The target is a Roadblock/LAMTOR2 domain-containing protein from Rhodothermales.

Target sequence: MSTIESINSVLKNLANAIPGQIDGTVIASTDGFVISDTLTGEEAEEVAAMVATTMGVSKRMSLTLTAGDVEETSIKGENRSVFMYRVGGEGVLAVIAAGDANVGMINLRARSAADKIKAYLADPSTASA

Starting minibinder sequence: PPRTLPEMLERIREARATTPGGDDPSFAAVERYLLPRAERDPVIADFVEGFLRAQLGPEVADEFRALR

Co-folded model of the target and the binder:
């Protein structure tokens, strides 16, 4: 199974892990390219660009306030939430969740997914290709 | 002050070279995707202006605002 196929599997497993609570997932590069997504109805390229820029500003704020590099940030909207997780030095995982989603369960599952994706992106055999 | 989108891109790149944090990879997402779309989408334009203000300071952001 290729690295991309493995990442796609992680996203699909995450999207299905909490039925009815996750509306979509995106893994984007920090410069705003889509690596993989499970989005329906949204433009993945636009979401990836906005996720990357949101994390960039969050990183600036976190470093300015001496909180260190940004790990996670989130947006709670009137209808949905967006949770964003740093994935190593090169990626950002975004989870679009229903407004009534269990935040603790989202974080638990998304952090696990982010760790798996980080490992796939850091694989020396993938970096060598 | 920049009068066109290509001039605004050049202005941003100049400011990045002299600003701490100007090498952040998110600038590529803004320059490649969001900035070209800002002309026709005021929500994107507000987002880009806020990003420029946060990352490069008020002078660059105000120049972008004047271009809008």
């Amino acid at each position: 199974m290729s690295t991309i196929e493995s990442i796609n599997s992680v996203l699909k497993n995450l999207a299905n892990a909490i039925p009815g609570q996750i509306d979509g997932t995106v893994i984007a590069s920090t410069d705003g390219f889509v690596i993989s997504d499970t989005l329906t109805g949204e433009e993945a390229e636009e979401v990836a660009a906005m996720v990357a820029t949101t994390m960039g500003v969050s990183k600036r704020m976190s470093l300015t306030l001496t909180a260190g590099d940004v790990e996670e940030t989130s947006i709670k909207g009137e209808n949905r939430s967006v949770f964003m997780y740093r994935v190593g030095g090169e990626g950002v995982l975004a989870v679009i969740a229903a407004g009534d989603a269990n935040v603790g369960m989202i974080n638990l599952r998304a952090r696990s997914a982010a760790d798996k994706i980080k490992a796939y992106l850091a694989d020396p055999s993938t970096a060598s290709a | 002050p920049p009068r066109t989108l290509p001039e605004m891109l050049e202005r941003i790149r100049e400011a990045r070279a002299t600003t701490p944090g100007g090498d952040d990879p998110s600038f590529a997402a803004v320059e490649r995707y969001l900035l070209p779309r800002a002309e026709r989408d005021p929500v994107i334009a507000d987002f880009v202006e806020g990003f420029l203000r946060a990352q490069l300071g008020p002078e660059v952001a105000d120049e972008f605002r004047a271009l809008r």

All structures and binding outcomes here are computational predictions, and none comes from an assay.

We begin with D24→N and A29→G, a design predicted to be a large regression from the starting binder, our first incumbent. Binder D24 sits in a loop and forms a salt bridge with target K59. Binder A29, in helix 2, rests against target A49 and makes a backbone-to-backbone hydrogen bond with target D31. The mutant cannot be placed reliably on the target. Asparagine removes a charge and glycine tends to loosen a helix, so either could be responsible.

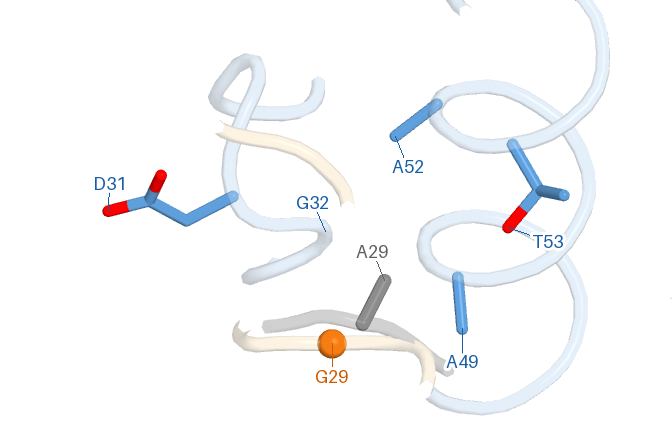
Binder mutation A29→G, with the old side chain in gray, the new residue in orange, and target D31, G32, A49, A52 and T53 in blue. Only one of the repeated predictions is pictured each time, with dashes for its possible hydrogen bonds; the description keeps to bonds found in a majority of the models.

The combined P25→R and A54→W change is predicted to hurt binding badly. In the incumbent, P25 of helix 2 lies against target loop residues T30 and D31, while A54 of helix 3 only grazes target V57 and R60. Both replacements are far larger and may crowd the interface, but no dependable model of the complex emerges to show it.

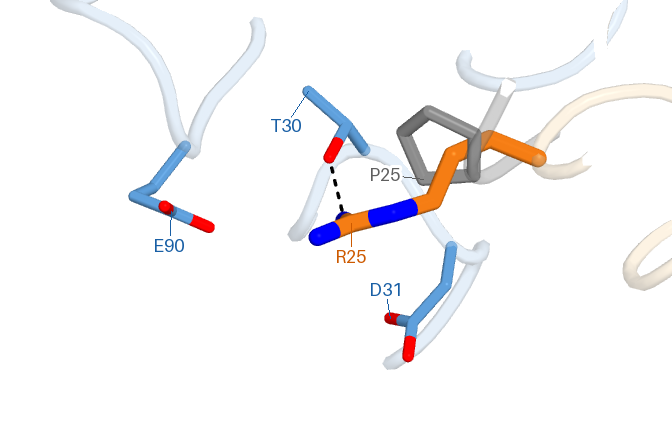
Binder mutation P25→R beside target T30, D31 and E90.

Versus the incumbent, the F51→W design is expected to be the weaker binder. Binder F51, in helix 3, lays its ring against T53 and V57 on a target helix. With tryptophan, the binding arrangement becomes uncertain. Since both residues are aromatic, a reasonable inference is that the larger ring fits this spot poorly.

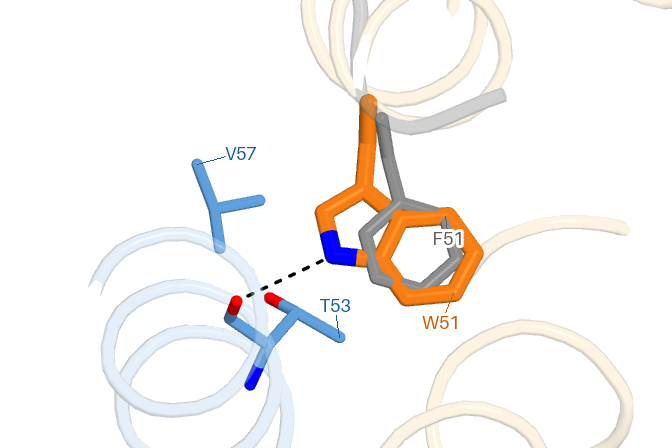
Binder mutation F51→W with target T53 and V57.

The design with V30→P and L34→P is predicted to bind far less strongly. Both positions lie in binder helix 2, where V30 touches target T53 and L34 touches target A49 and T53. Proline lacks the backbone NH needed for helical hydrogen bonding, so two of them a turn apart probably disrupt the helix. The mutant has no trustworthy bound structure.

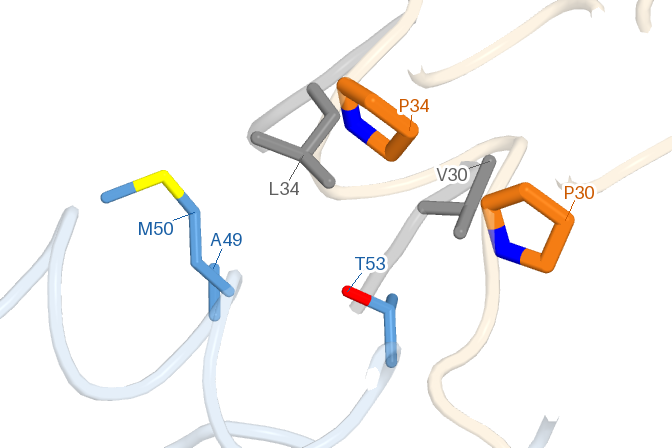
Binder mutations V30→P and L34→P, overlaid on the earlier design's pose, with target A49, M50 and T53.

Next comes A29→G with L34→F, computed to be a large step back from the incumbent. Glycine removes the methyl group that meets target A49, and phenylalanine puts a broad ring where leucine meets target A49 and T53. The new contacts cannot be read with confidence. Both designs containing A29→G fare badly, which casts suspicion on it, although neither tests it alone.

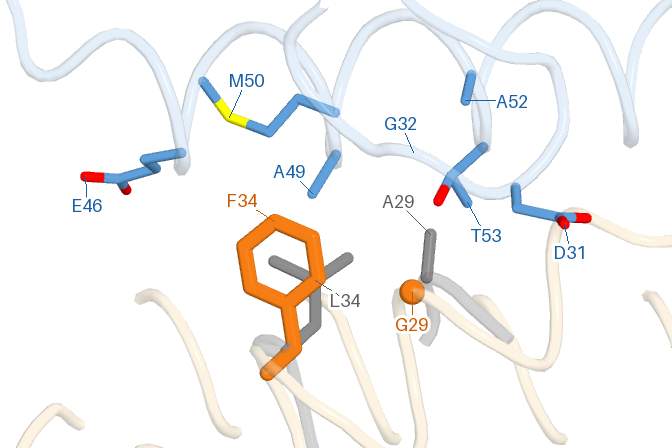
Binder mutations A29→G and L34→F among target residues including D31, A49, M50 and T53.

Making P25→T and L34→I together greatly weakens predicted binding, and the binder's position is left unresolved. Threonine replaces the rigid ring that sits against target T30 and D31. Isoleucine is the same size as leucine but branches nearer the backbone, which could alter the fit against target A49 and T53. The two effects cannot be separated here.

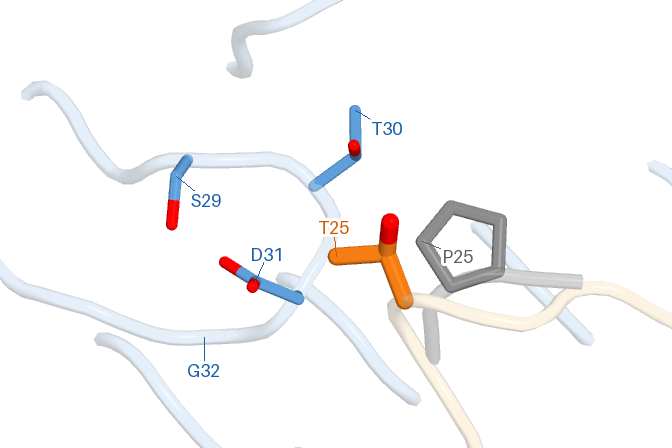
Binder mutation P25→T, overlaid on the earlier design's pose, with target S29, T30, D31 and G32.

Compared with the incumbent, the design with P25→Q and R32→Q is modelled as a much weaker binder. Binder R32, in helix 2, hydrogen bonds to the backbone of target D31 and G32 and leans on target F33, so both mutations affect contacts with the same target loop. Glutamine is shorter than arginine and uncharged, and may not reproduce that hold, though there is no reliable mutant complex to check.

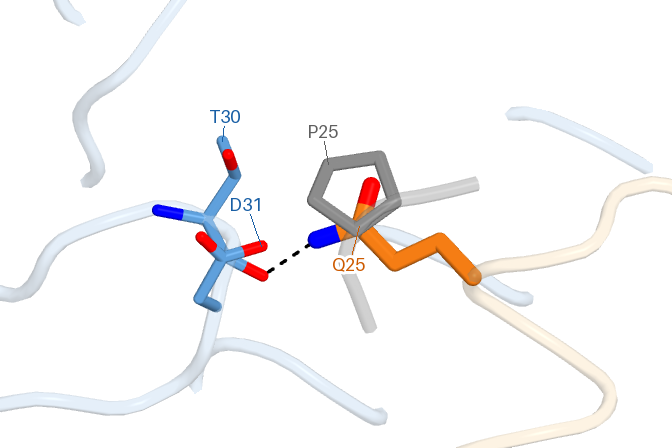
Binder mutation P25→Q next to target T30 and D31.

The design carrying S26→M and L34→I is expected to bind much less strongly. Binder S26 is a small helix 2 residue against target T53, and a long methionine may not fit there. The mutant again yields no convincing placement. Because L34→I also appears in an earlier poor design, we cannot blame methionine alone.

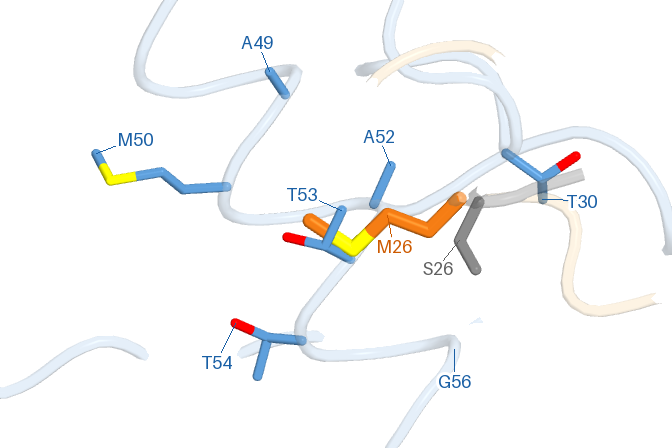
Binder mutation S26→M, overlaid on the earlier design's pose, with target residues including T30, A52, T53 and G56.

For P20→R with F51→V, the prediction is an improvement on the incumbent. Binder P20, in a loop, only brushes target R60, and arginine there makes no consistent target contact. At binder position 51, valine keeps the contact with target V57 but gives up the one with T53. Elsewhere, binder S26 gains target A52 and binder Q55 gains target V57, while the salt bridge from binder D24 to target K59 disappears. A smaller residue at 51 may let its neighbors settle closer, which would fit the tryptophan result, but neither mutation is isolated. Both are carried forward.

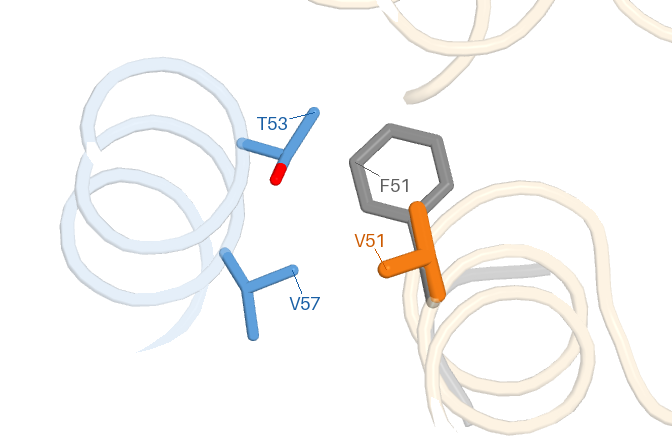
Binder mutation F51→V with target T53 and V57.

The R20→P and Y33→V change is predicted to help binding. The first mutation restores the original proline and its glancing contact with target R60. In binder helix 2, Y33 lies across target E45, E46 and A49, whereas valine touches only E45 and A49. Binder R37 now forms salt bridges with target E45 and E46, and binder I44 reaches E46. Two contacts are lost, binder S26 with target T53 and binder A54 with target V57. Removing the tyrosine ring plausibly opens the acidic patch to R37, although the restored proline may contribute. The new incumbent differs from the start by Y33→V and F51→V.

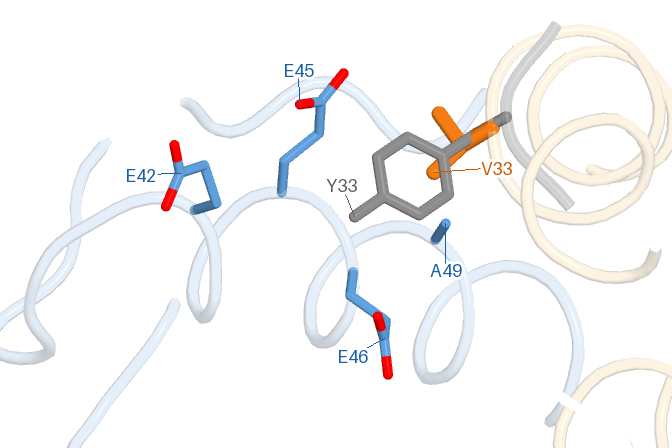
Binder mutation Y33→V with target E42, E45, E46 and A49.

Against this incumbent, the D24→G design is predicted to be a far weaker binder. By now binder D24 only skims target G56 and K59, and glycine makes no lasting contact. The salt bridge between binder R37 and target E46 is also lost. Such faint local contacts hardly explain so large an effect, so perhaps aspartate helps shape the loop leading into helix 2 and glycine leaves it too flexible.

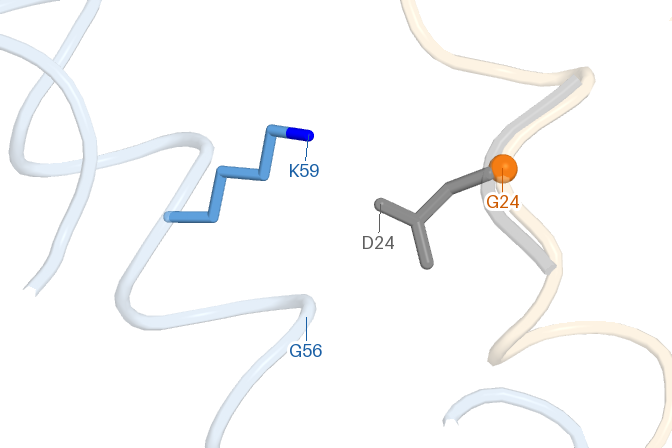
Binder mutation D24→G near target G56 and K59.

The I44→F design is expected to bind about as strongly as the incumbent. Binder I44, in helix 3, touches target E46, and phenylalanine extends to M50 as well. Binder S26 and L34 gain contact with target T53, and binder R37 presses against target E46, while binder D41 no longer sits near that like charge. However, binder Q55 loses its backbone hydrogen bond with target R60. The gains and the loss may cancel, and the mutation is not kept.

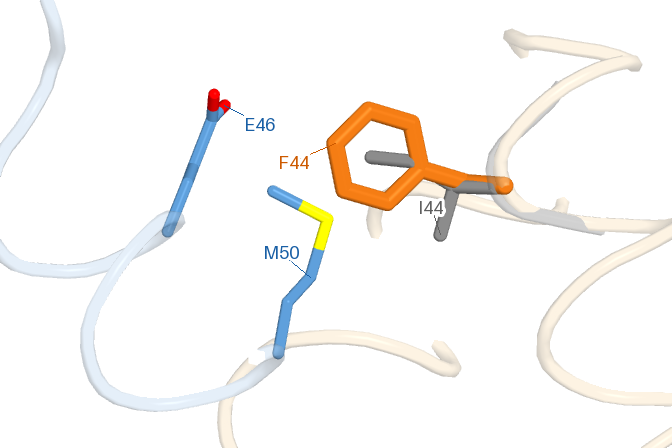
Binder mutation I44→F with target E46 and M50.

Now take V51→P, a large predicted regression from the incumbent. Binder V51 at this stage touches both target T53 and V57, and so does proline. Binder L34 gains target M50, while the backbone hydrogen bond between binder Q55 and target R60 is lost. With the local contacts preserved, the likelier problem is that proline distorts helix 3, which also carries Q55 one turn away.

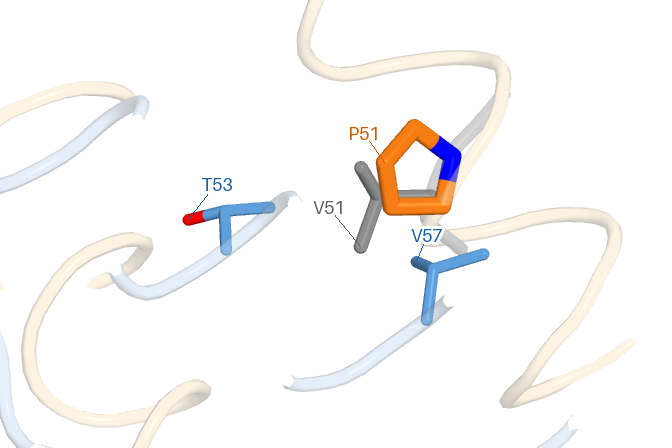
Binder mutation V51→P with target T53 and V57.

Pairing P25→D with Q55→L sharply reduces computed binding. Aspartate keeps proline's contacts with target T30 and D31 and adds a hydrogen bond to T30, but it puts a negative charge beside the acidic D31. In binder helix 3, Q55 touches target V57 and has a backbone hydrogen bond with R60, whereas leucine touches both without that bond. Charge repulsion, the missing bond or both may outweigh the new contacts.

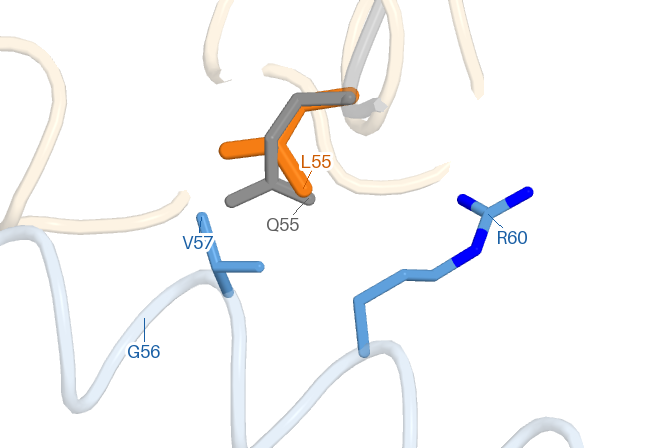
Binder mutation Q55→L with target G56, V57 and R60.

Relative to the incumbent, the design with A28→I and R37→Y is predicted to be much the weaker binder. Both sites are in binder helix 2, where A28 scarcely reaches target D31 and R37 pairs with target E45 and E46. The mutant gives no credible bound arrangement. A neutral tyrosine cannot make those salt bridges, which is the simplest explanation, though the bulkier isoleucine may also matter.

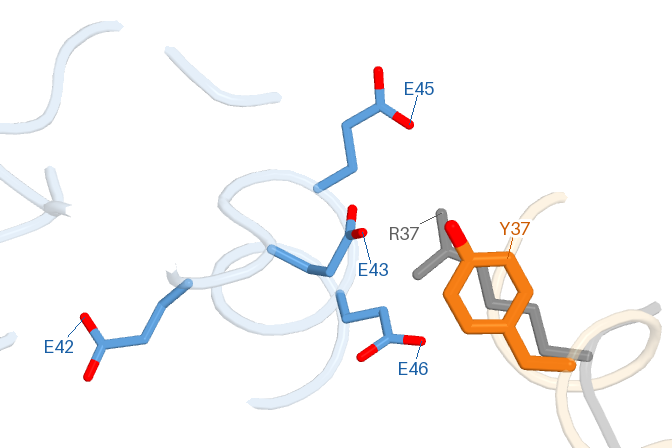
Binder mutation R37→Y with target E42, E43, E45 and E46.

The F47→H design is predicted to bind more strongly. Binder F47, in helix 3, rests on target M50 and T53, while histidine instead hydrogen bonds to T53. The surrounding contacts shift: binder S26 and L34 now touch target T53 in place of binder V30 and V51, and binder A54 meets target V57. Threonine carries a hydroxyl as well as a methyl group, so a smaller, polar ring probably suits it by giving that hydroxyl a partner. This mutation joins Y33→V and F51→V in the incumbent.

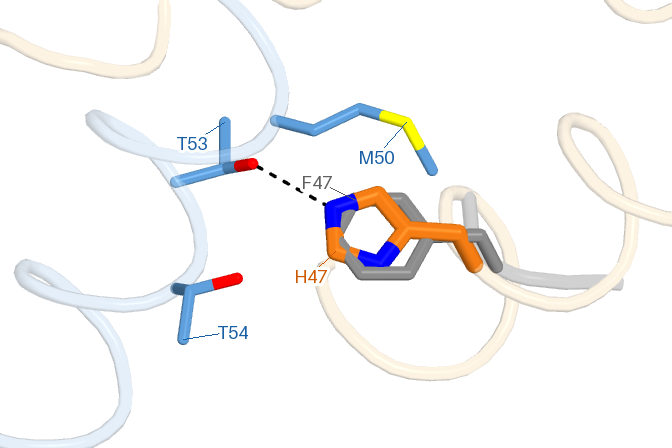
Binder mutation F47→H with target M50, T53 and T54.

With A29→L and R37→E, the computed result is a steep decline from the incumbent, and the complex can no longer be modelled with confidence. Binder R37 by now forms salt bridges with target E43, E45 and E46, so glutamate would turn attraction into repulsion. Binder A29 sits against target A49, with its backbone bonded to that of target D31, and leucine may force the chains apart there. Either could account for the decline.

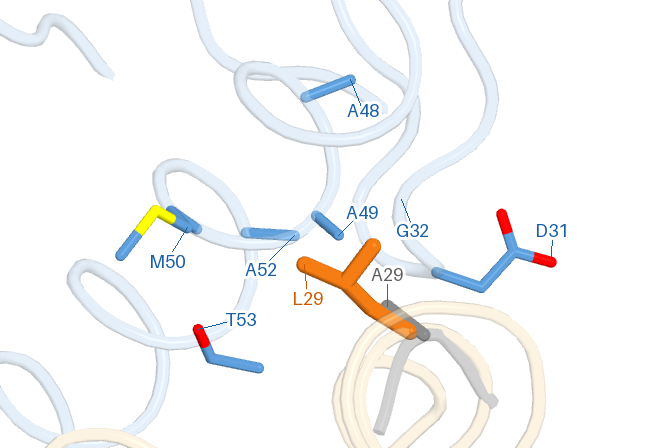
Binder mutation A29→L, overlaid on the earlier design's pose, with target residues including D31, G32, A49 and A52.

The best design overall carries Y33→V, F47→H and F51→V. It is predicted to bind far better than the starting binder, and its interface is modelled with confidence.

Final binder sequence: PPRTLPEMLERIREARATTPGGDDPSFAAVERVLLPRAERDPVIADHVEGVLRAQLGPEVADEFRALR

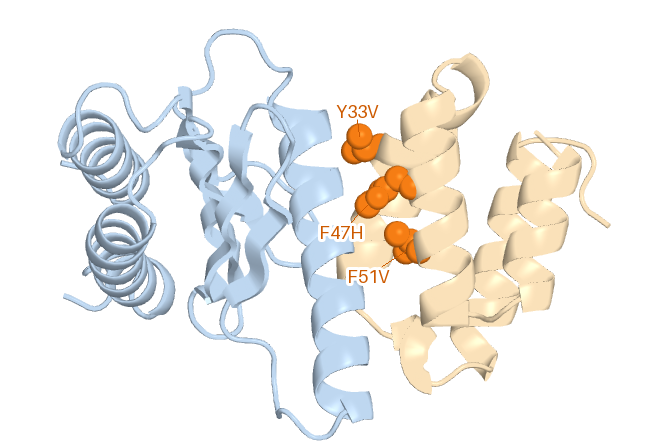
The whole final complex, with the target in pale blue, the binder in pale orange, and the side chains that differ from the start as orange spheres.

The predictions favor a binder that holds three parts of this target. The first is the target loop from T30 to F33, where binder S26 and A29 make backbone-to-backbone hydrogen bonds, P25 supplies a compact ring, and R32 bonds to the loop's backbone. Small side chains at 26 and 29 appear to suit this close approach, though the evidence for all four positions comes from paired mutations.

The second is the acidic patch of target E43, E45 and E46. Here the predictions favor a positive arginine at binder position 37, with a modest hydrophobic residue, valine, at 33 that seems to leave it room. A larger ring at binder position 44 brings no predicted benefit.

The third is the target helix from A49 to R60. The favored binder offers leucine at 34 against target A49 and T53, a hydrogen-bonding histidine at 47 for target T53, and a compact valine at 51 for target V57. Binder Q55 bonds to the backbone of target G56 and lies against target V57 and R60.

The predictions argue against proline in the middle of either contacting binder helix, glycine at position 24 and tryptophan at 51. More tentatively, they discourage replacing P25 or L34, putting glycine or a bulky residue at 29, and removing or reversing the positive charge at 37.